# Nanobody replacements against a head-to-tail adaptor

The target is a head-to-tail adaptor from Pseudomonadota.

Target sequence: MATLASLVERFLEQERGAANILPASSVTAQAVAAAGYYAGFADLEVPPATGEAISETTDISVSEWAEIRPLFLLYVERETALQLEATRSMGAEVFGRTSSEVGMEITQLEADYARRVFCFPVFTV

Starting nanobody, numbered sequentially along the chain: QLQLVESGGGLVQAGGSMRLSCAASRNVGKTILGWHRQAPGKQRELVAKIYLSITAYADSVKGRFTISRDNTKNTVYLQMNSLKVEDTAVYYCAAERPLTGPQYWGQGTQVTVSS

This is the structural model for those sequences.
């Protein structure tokens, strides 16, 4: 188990990449949002106390993080693209996907979550 | 750490019935729960899964097996009817996640169907 805050700290230390323009608090907000979406469909192993929201102090297991992380990475990428787009008046070339392109992928991944929990066939390999 | 414990296996004659149980160590009300089985020398295969009231079955067991749950007991069941010798396997309960699949497994319970 680790808090969302500590998972974000590890990400910032090891995988920063294009997210290097975001303050840590912004990256943490994306982790909280991604965990919140996941918790809409699934039981957390250590849920917040009754009536409390998911926060940076929420404990997430390694296996839960593997489920949440793909959405978290897209949320971070979209936020990074939004920040770069907002500062483009300086004439700098923006590399990577636009916030719209990332947003379309987010919509698809969020729909995949819903499809897998509500309309799930059994596949035999 | 979620723990799953299967029970209810044993020896049964072909054409018979058996109910398996899987008790979870905590609330699994929004968890995908599944039964898998592994015959000797074969790969583990999904048999049935349940999320809320939504169920799905492998073609080989459709109409013979029924998965159900009792959330007040954190327990999922597999009712197996019209058993065949080829249903002989170790049956495992699993807790699954939407994107990454099975995450937690029970220790398994042996089901042996004699002719």
């Amino acid at each position: 188990m680790a808090t969302l805050a500590s998972l974000v700290e590890r990400f910032l230390e090891q995988e920063r990449g294009a997210a290097n323009i975001l303050p840590a608090s912004s990256v943490t907000a994306q982790a909280v949002a991604a965990a919140g979406y996941y918790a809409g469909f699934a039981d957390l192993e250590v849920p917040p106390a009754t009536g409390e929201a998911i926060s940076e102090t929420t404990d997430i297991s390694v296996s839960e993080w593997a489920e949440i992380r793909p959405l978290f990475l897209l949320y971070v990428e979209r936020e990074t693209a939004l920040q770069l787009e907002a500062t483009r008046s300086m004439g700098a070339e923006v590399f990577g996907r636009t916030s719209s392109e990332v947003g379309m992928e987010i919509t698809q991944l969020e729909a995949d979550y819903a499809r897998r929990v509500f309309c799930f066939p059994v596949f035999t390999v | 750490q979620l723990q799953l414990v299967e029970s209810g296996g044993g020896l049964v004659q072909a054409g018979g019935s058996m109910r398996l149980s899987c008790a979870a160590s905590r609330n699994v009300g929004k968890t995908i729960l599944g039964w898998h089985r592994q015959a000797p020398g074969k790969q583990r295969e999904l048999v049935a899964k349940i999320y809320l009231s939504i169920t799905a079955y492998a073609d080989s067991v459709k109409g013979r097996f029924t998965i159900s749950r009792d959330n007040t007991k954190n327990t999922v069941y597999l009712q197996m009817n019209s058993l065949k010798v080829e249903d002989t396997a170790v049956y495992y309960c699993a807790a699954e996640r939407p994107l990454t699949g099975p995450q937690y497994w029970g220790q398994g319970t042996q089901v042996t169907v004699s002719s």

All structures and binding effects here are computed predictions, not measurements.

## CDR2 and the CDR3 tip

Round 1 makes the binder replacements Y51T and Y57F. In CDR2, Y51 lies against target V117, F118 and F120 and hydrogen-bonds to the target's F41 backbone, while Y57 only grazes target V122. The variant's predicted affinity probably sinks below that of the starting design, which remains the template, meaning the best design so far.

T51 reaches only target V117, and F57 has no lasting contact. Threonine is likely too small to cover this hydrophobic patch.

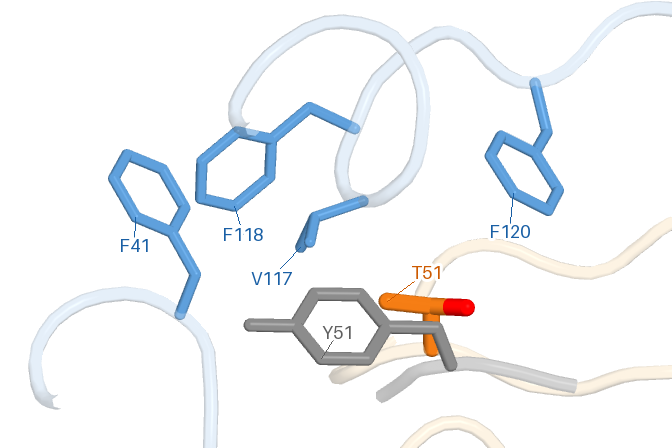
Y51T near target F41, V117, F118 and F120, with the old side chain gray, the new one orange and target residues blue. Here and below, any dashes link polar atoms that lie close in one sampled model; the text follows the consensus of the predictions, so the two can differ.

Round 2 pairs Y51D, removing the same ring, with P98I. In CDR3, P98 rests on target Y113, R116 and V117. If these replacements go ahead, the template is predicted to be the better binder.

D51 touches only target V117, while I98 gains target F41 and loses V117. Putting a charge beside nonpolar side chains is a plausible cost, though the two effects cannot be separated.

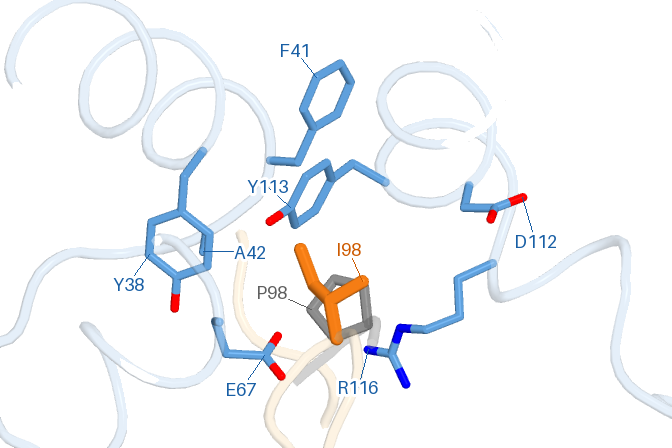
P98I among target residues including F41, E67, Y113 and R116.

Round 3 tries A56S and L99G. Binder A56 touches target F120, and L99 sits against target E67, L109, Y113 and R116. Applied to the template, the pair strongly disfavors modelled binding.

No reliable pose emerges. Glycine removes the leucine's packing surface and loosens the loop, which may explain the loss.

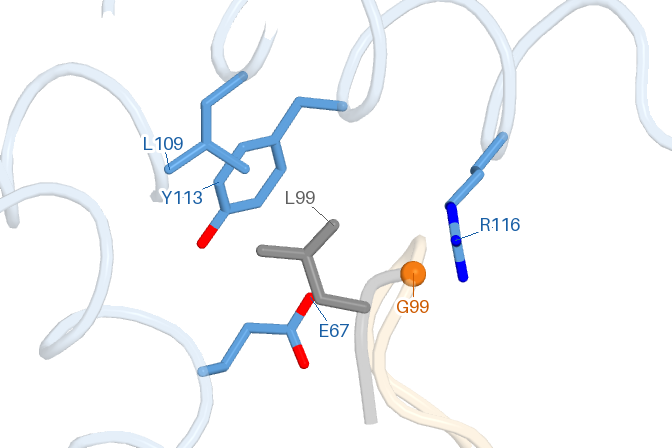
L99G overlaid on the earlier pose, with target E67, L109, Y113 and R116.

## CDR1 and CDR3

Round 4 combines K30I with L99P, at that same leucine. In CDR1, K30 hydrogen-bonds to the target's A39 backbone and contacts its F41, A42 and D43. In the prediction, these replacements greatly weaken binding.

The complex cannot be placed with confidence. Isoleucine lacks lysine's hydrogen-bonding amine, and proline may disrupt the backbone bond from binder position 99 to target E67.

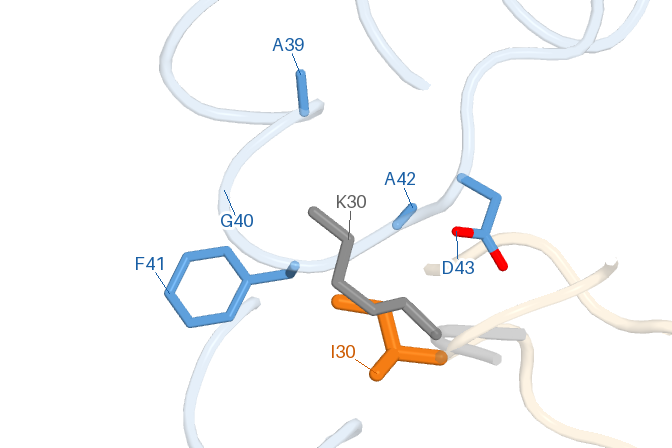
K30I overlaid on the earlier pose, with target A39 through D43.

Round 5 introduces P98N and L99R, changing both CDR3 residues that lean on target Y113 and R116. One would expect this variant to bind far more weakly than the template.

Its pose is uncertain. Polar side chains probably suit this partly hydrophobic surface poorly, and the new arginine could repel target R116.

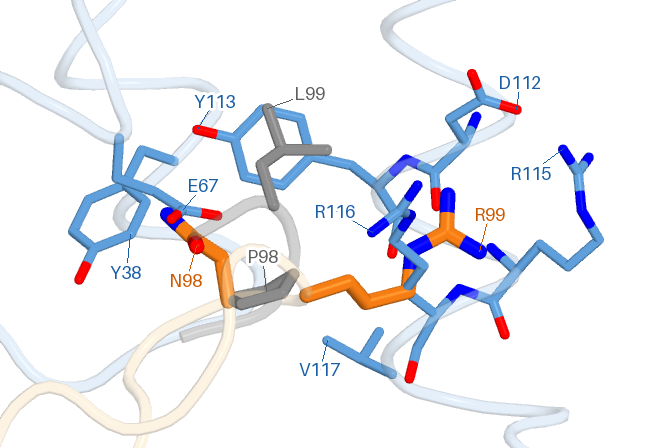
P98N and L99R overlaid on the earlier pose, near target E67, Y113, R116 and V117.

Round 6 makes V28N and R97K. Binder V28 skims target D43. R97 forms a salt bridge with target E45, hydrogen-bonds to target Y38 and S63, and lies along E64 and E67. The variant's predicted affinity probably rises above the template's, and both replacements carry forward.

K97 keeps the E45 bridge and the E67 contact, while N28 stays peripheral. Binder K30, L99 and Q103 gain packing against target D43, D112 and S63 respectively, although binder T31 loses its bonds to D43. The slimmer cation may let the loops settle differently, but neither replacement is tested alone.

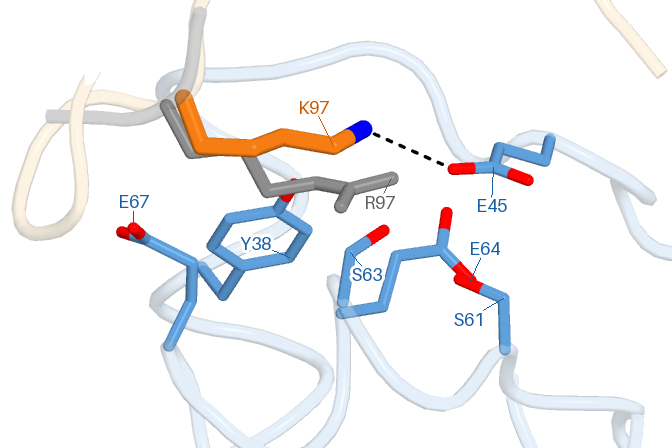
R97K with target Y38, E45, S61, S63, E64 and E67.

Round 7 tests R26D and Y57I. Binder R26 only brushes target E45, as Y57 does target F120. With these replacements made, the template is predicted to be much the better binder.

There is no dependable pose, and such light contacts hardly explain the drop. Repulsion between binder D26 and target E45 is one possibility.

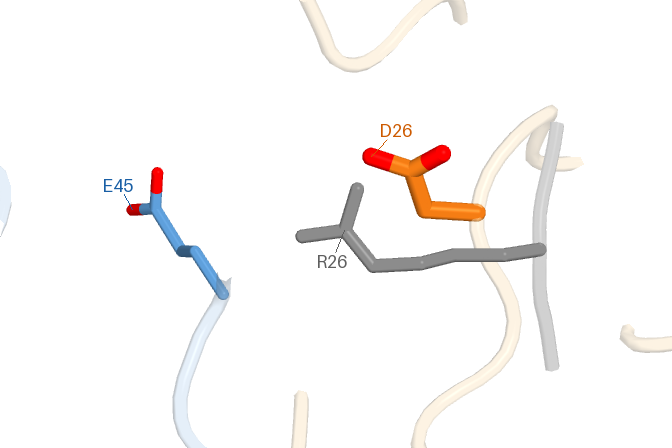
R26D overlaid on the earlier pose, beside target E45.

Round 8 brings K30G and A58K. Binder K30 now has a salt bridge to target D43 as well as its bond to A39, and binder A58 touches target F120. Applied to the template, the pair disfavors predicted binding.

G30 has only a backbone hydrogen bond to target D43, whereas K58 still meets F120. Losing the lysine side chain at position 30 seems the likelier cause.

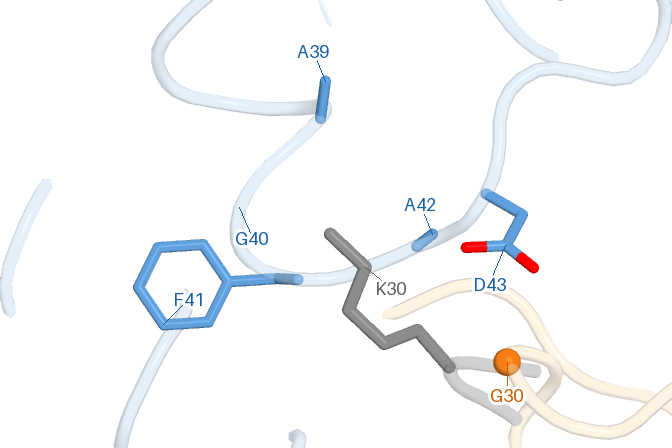
K30G beside target A39, G40, F41, A42 and D43.

Round 9 makes L99Y and Y104T. Binder L99 nestles against target E67, D112 and Y113, and Y104 hydrogen-bonds to target E45. These replacements sharply weaken computed binding.

The model finds no convincing arrangement. Tyrosine may be too bulky for the leucine's site, and threonine is probably too short to reach target E45.

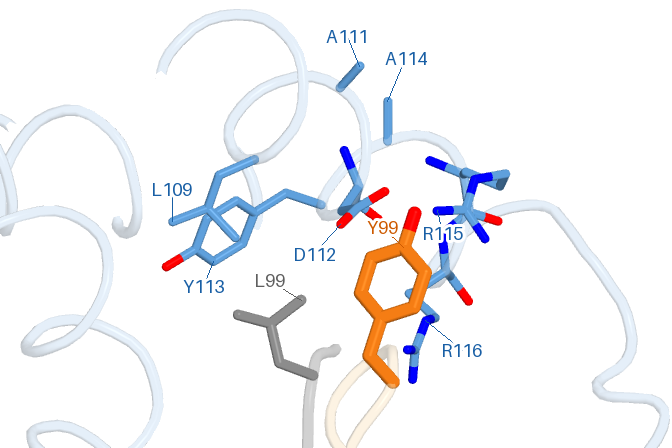
L99Y overlaid on the earlier pose, near target L109, D112, Y113 and R116.

## Around target V117 and D43

Round 10 combines I32T and Y51F. Binder I32 contacts target V117, and Y51 covers target F41, V117 and F118 while hydrogen-bonding to the F41 backbone. One would expect the variant to bind more tightly than the template, so it becomes the new template.

F51 keeps the packing without the hydrogen bond, and T32 scarcely reaches V117. Binder K49 gains a bond to the target's V117 backbone, and P98 gains contact with target Y38. Taken with rounds 1 and 2, this suggests that the ring at position 51 matters more than its hydroxyl.

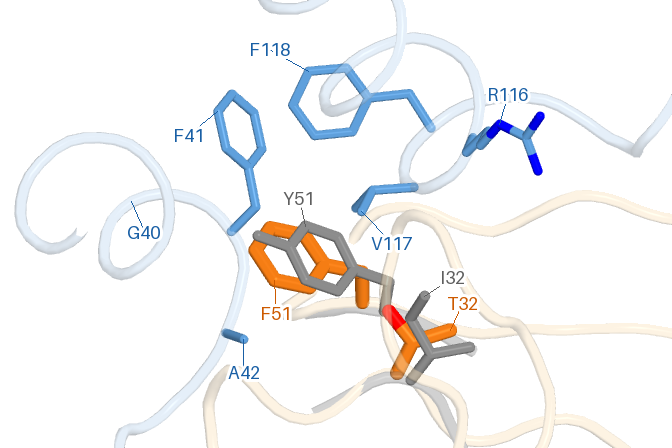
Y51F and I32T near target F41, R116, V117 and F118.

Round 11 tries N28D and Y57H. Binder N28 lies at the fringe of target D43, and Y57 at the fringe of target F120. The variant's predicted affinity probably falls far below the template's.

Both new residues remain marginal, and binder L99 loses contact with target L109, which explains little of so large a drop. An acid near target D43 may be repelled, but as in round 7, the loss of Y57 could also be responsible.

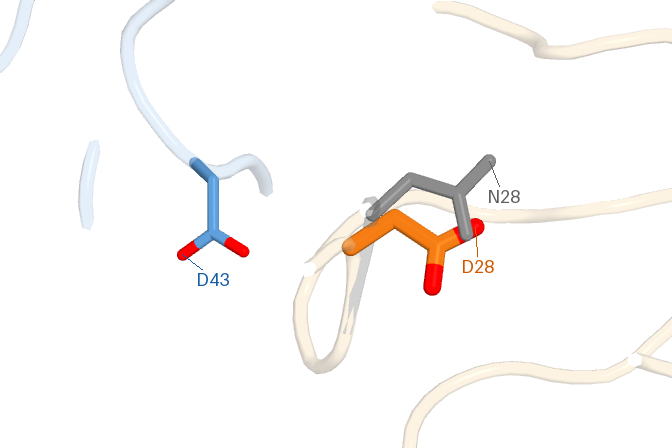
N28D beside target D43.

Round 12 pairs K30R with P98A. Binder K30 holds target A39, A42 and D43, while P98 fits against target Y38, F41, Y113 and V117. If the pair goes ahead, the template is expected to be the better binder by a wide margin.

No trustworthy pose results. Alanine gives up proline's rigidity and some of its surface, and arginine may fit poorly in the lysine's place.

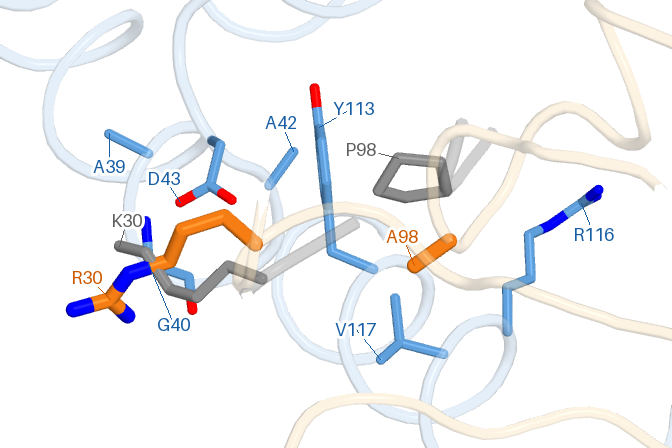
P98A and K30R overlaid on the earlier pose, near target A39, D43, Y113 and V117.

## The CDR3 flanks and CDR2

Round 13 introduces K97S and Y104N. Binder K97 bridges to target E45 and runs along target S63, E64 and E67, while Y104 now only grazes E45 and S63. Applied to the template, the pair heavily disfavors modelled binding.

The new contacts are uncertain. Serine has neither the charge nor the reach that this acidic patch appears to favor.

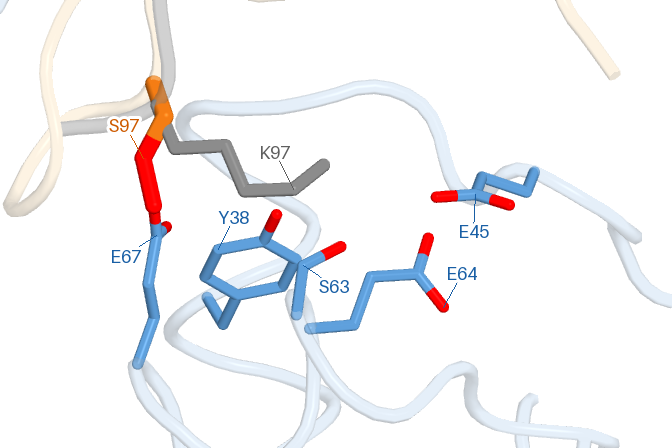
K97S with target Y38, E45, S63, E64 and E67.

Round 14 makes K49V and Q103S. Binder K49 hydrogen-bonds to the target backbone at R116, V117 and C119, and Q103 lightly touches target S63. These replacements are predicted to weaken binding severely.

The variant has no well-defined pose. Valine's side chain cannot donate hydrogen bonds to backbone carbonyls, making K49V the stronger suspect.

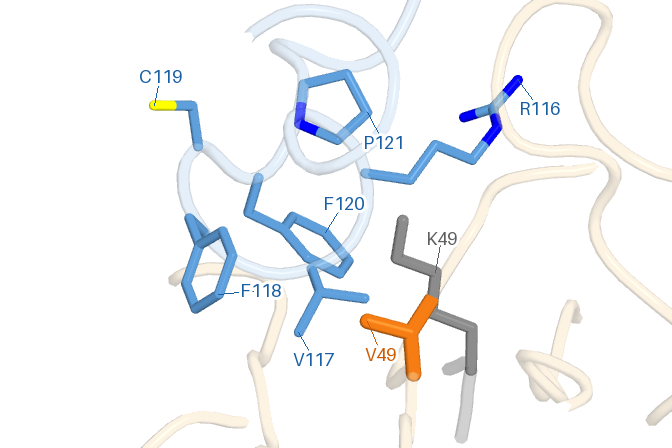
K49V beside target R116 through P121.

Round 15 tests I54M and K97H. Binder I54 rests on target F118, and K97 pairs with target E45. One would expect this variant to bind much more weakly than the template.

Its placement is unresolved. Histidine is shorter than lysine and mostly neutral, so it probably cannot sustain the salt bridge.

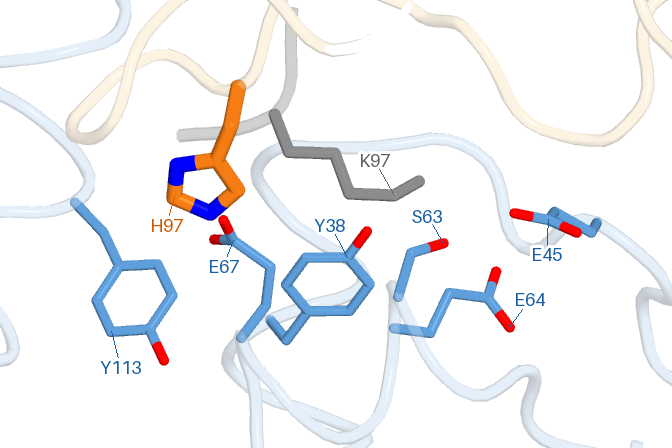
K97H overlaid on the earlier pose, near target E45, S63, E64 and E67.

Round 16 combines K97R and P98S, changing the binder's partner for target E45 and the proline against target Y38, F41, Y113 and V117. The variant's computed affinity probably sinks far below the template's.

No pose is secure enough to read. Since the starting design accommodates R97, the more flexible, polar S98 is the likelier cause.

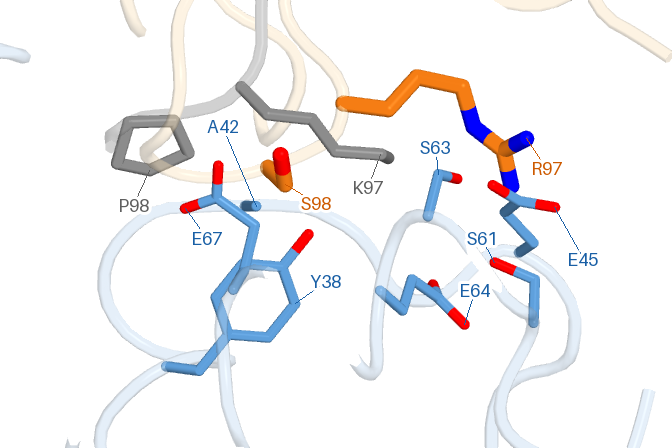
K97R and P98S overlaid on the earlier pose, near target Y38, E45, S63 and E67.

## The CDR1 and CDR2 edges

Round 17 brings G29N and I54A. The backbone of binder G29 hydrogen-bonds to target D43, and I54 contacts target F118. If these replacements go ahead, the template is predicted to be outperformed, and both carry forward.

A54 still meets F118, while N29 hardly touches D43. Binder K30 gains contact with target G40 and a backbone-to-backbone bond with D43. A shift in CDR1 or an easier fit at position 54 could account for the gain.

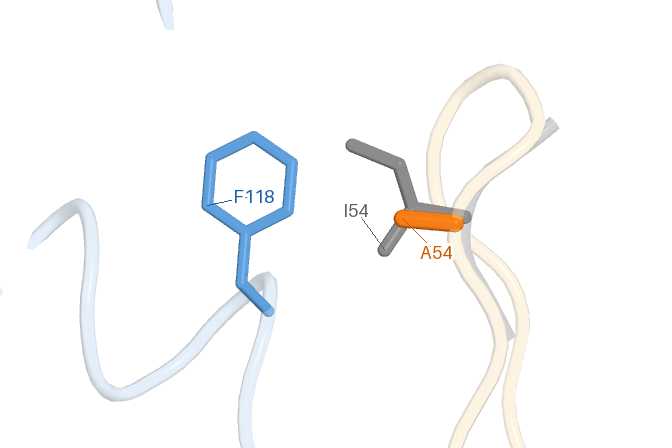
I54A beside target F118.

Round 18 makes R26K and N27F. Binder R26 and N27 have only glancing contact with target E45 and D43 respectively. Applied to the template, the pair disfavors predicted binding.

K26 stays marginal, F27 finds no steady partner, and binder T31 loses a hydrogen bond to D43 that the template has regained. The cost may come indirectly, through the shape of CDR1.

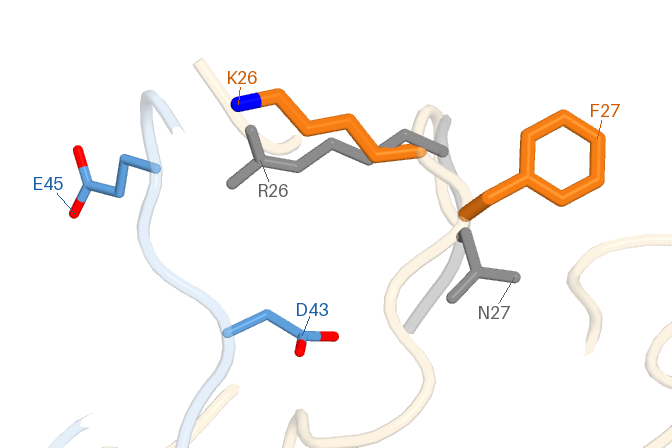
R26K and N27F with target D43 and E45.

## The whole interface

The best design is the round 17 template, carrying V28N, G29N, I32T, Y51F, I54A and R97K. It is predicted to bind far better than the start, and its interface is modelled with confidence.

Final sequence: QLQLVESGGGLVQAGGSMRLSCAASRNNNKTTLGWHRQAPGKQRELVAKIFLSATAYADSVKGRFTISRDNTKNTVYLQMNSLKVEDTAVYYCAAEKPLTGPQYWGQGTQVTVSS

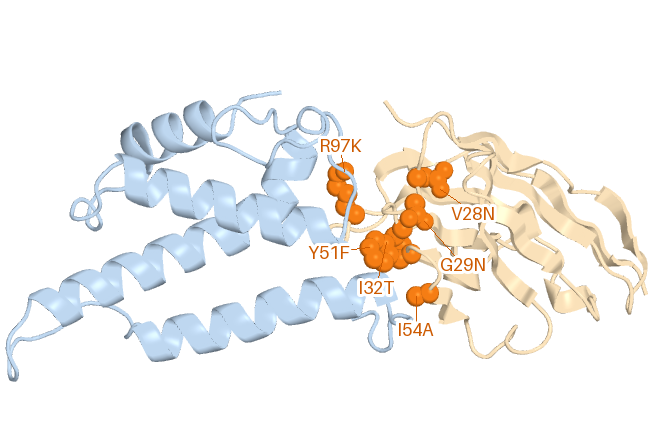
The final complex, with the target pale blue, the binder pale orange and side chains that differ from the start as orange spheres.

In CDR3, the predictions favor a long cation at position 97, lysine in the best design, facing target E45, E64 and E67. Beside it they favor P98 against the target's Y38, F41, Y113 and V117, L99 against its Y113, and T100 hydrogen-bonding to its E67.

In CDR2, they favor an aromatic ring at position 51 over target F41, V117 and F118, with no need for a hydroxyl. Alanines at binder positions 54, 56 and 58 suffice against target F118 and F120, and framework L46 covers target F120 and P121. Lysines at binder positions 30 and 49 supply hydrogen bonds to the target backbone, while T31 bonds to target D43.

The predictions argue against replacing binder K30, K49, P98 or L99, removing the charge at 97, or putting a small polar residue at 51. Acids at binder positions 26 and 28 and replacements of Y57 also appear only in variants predicted to bind more weakly. Because every round changes two residues, these single-position preferences remain inferences.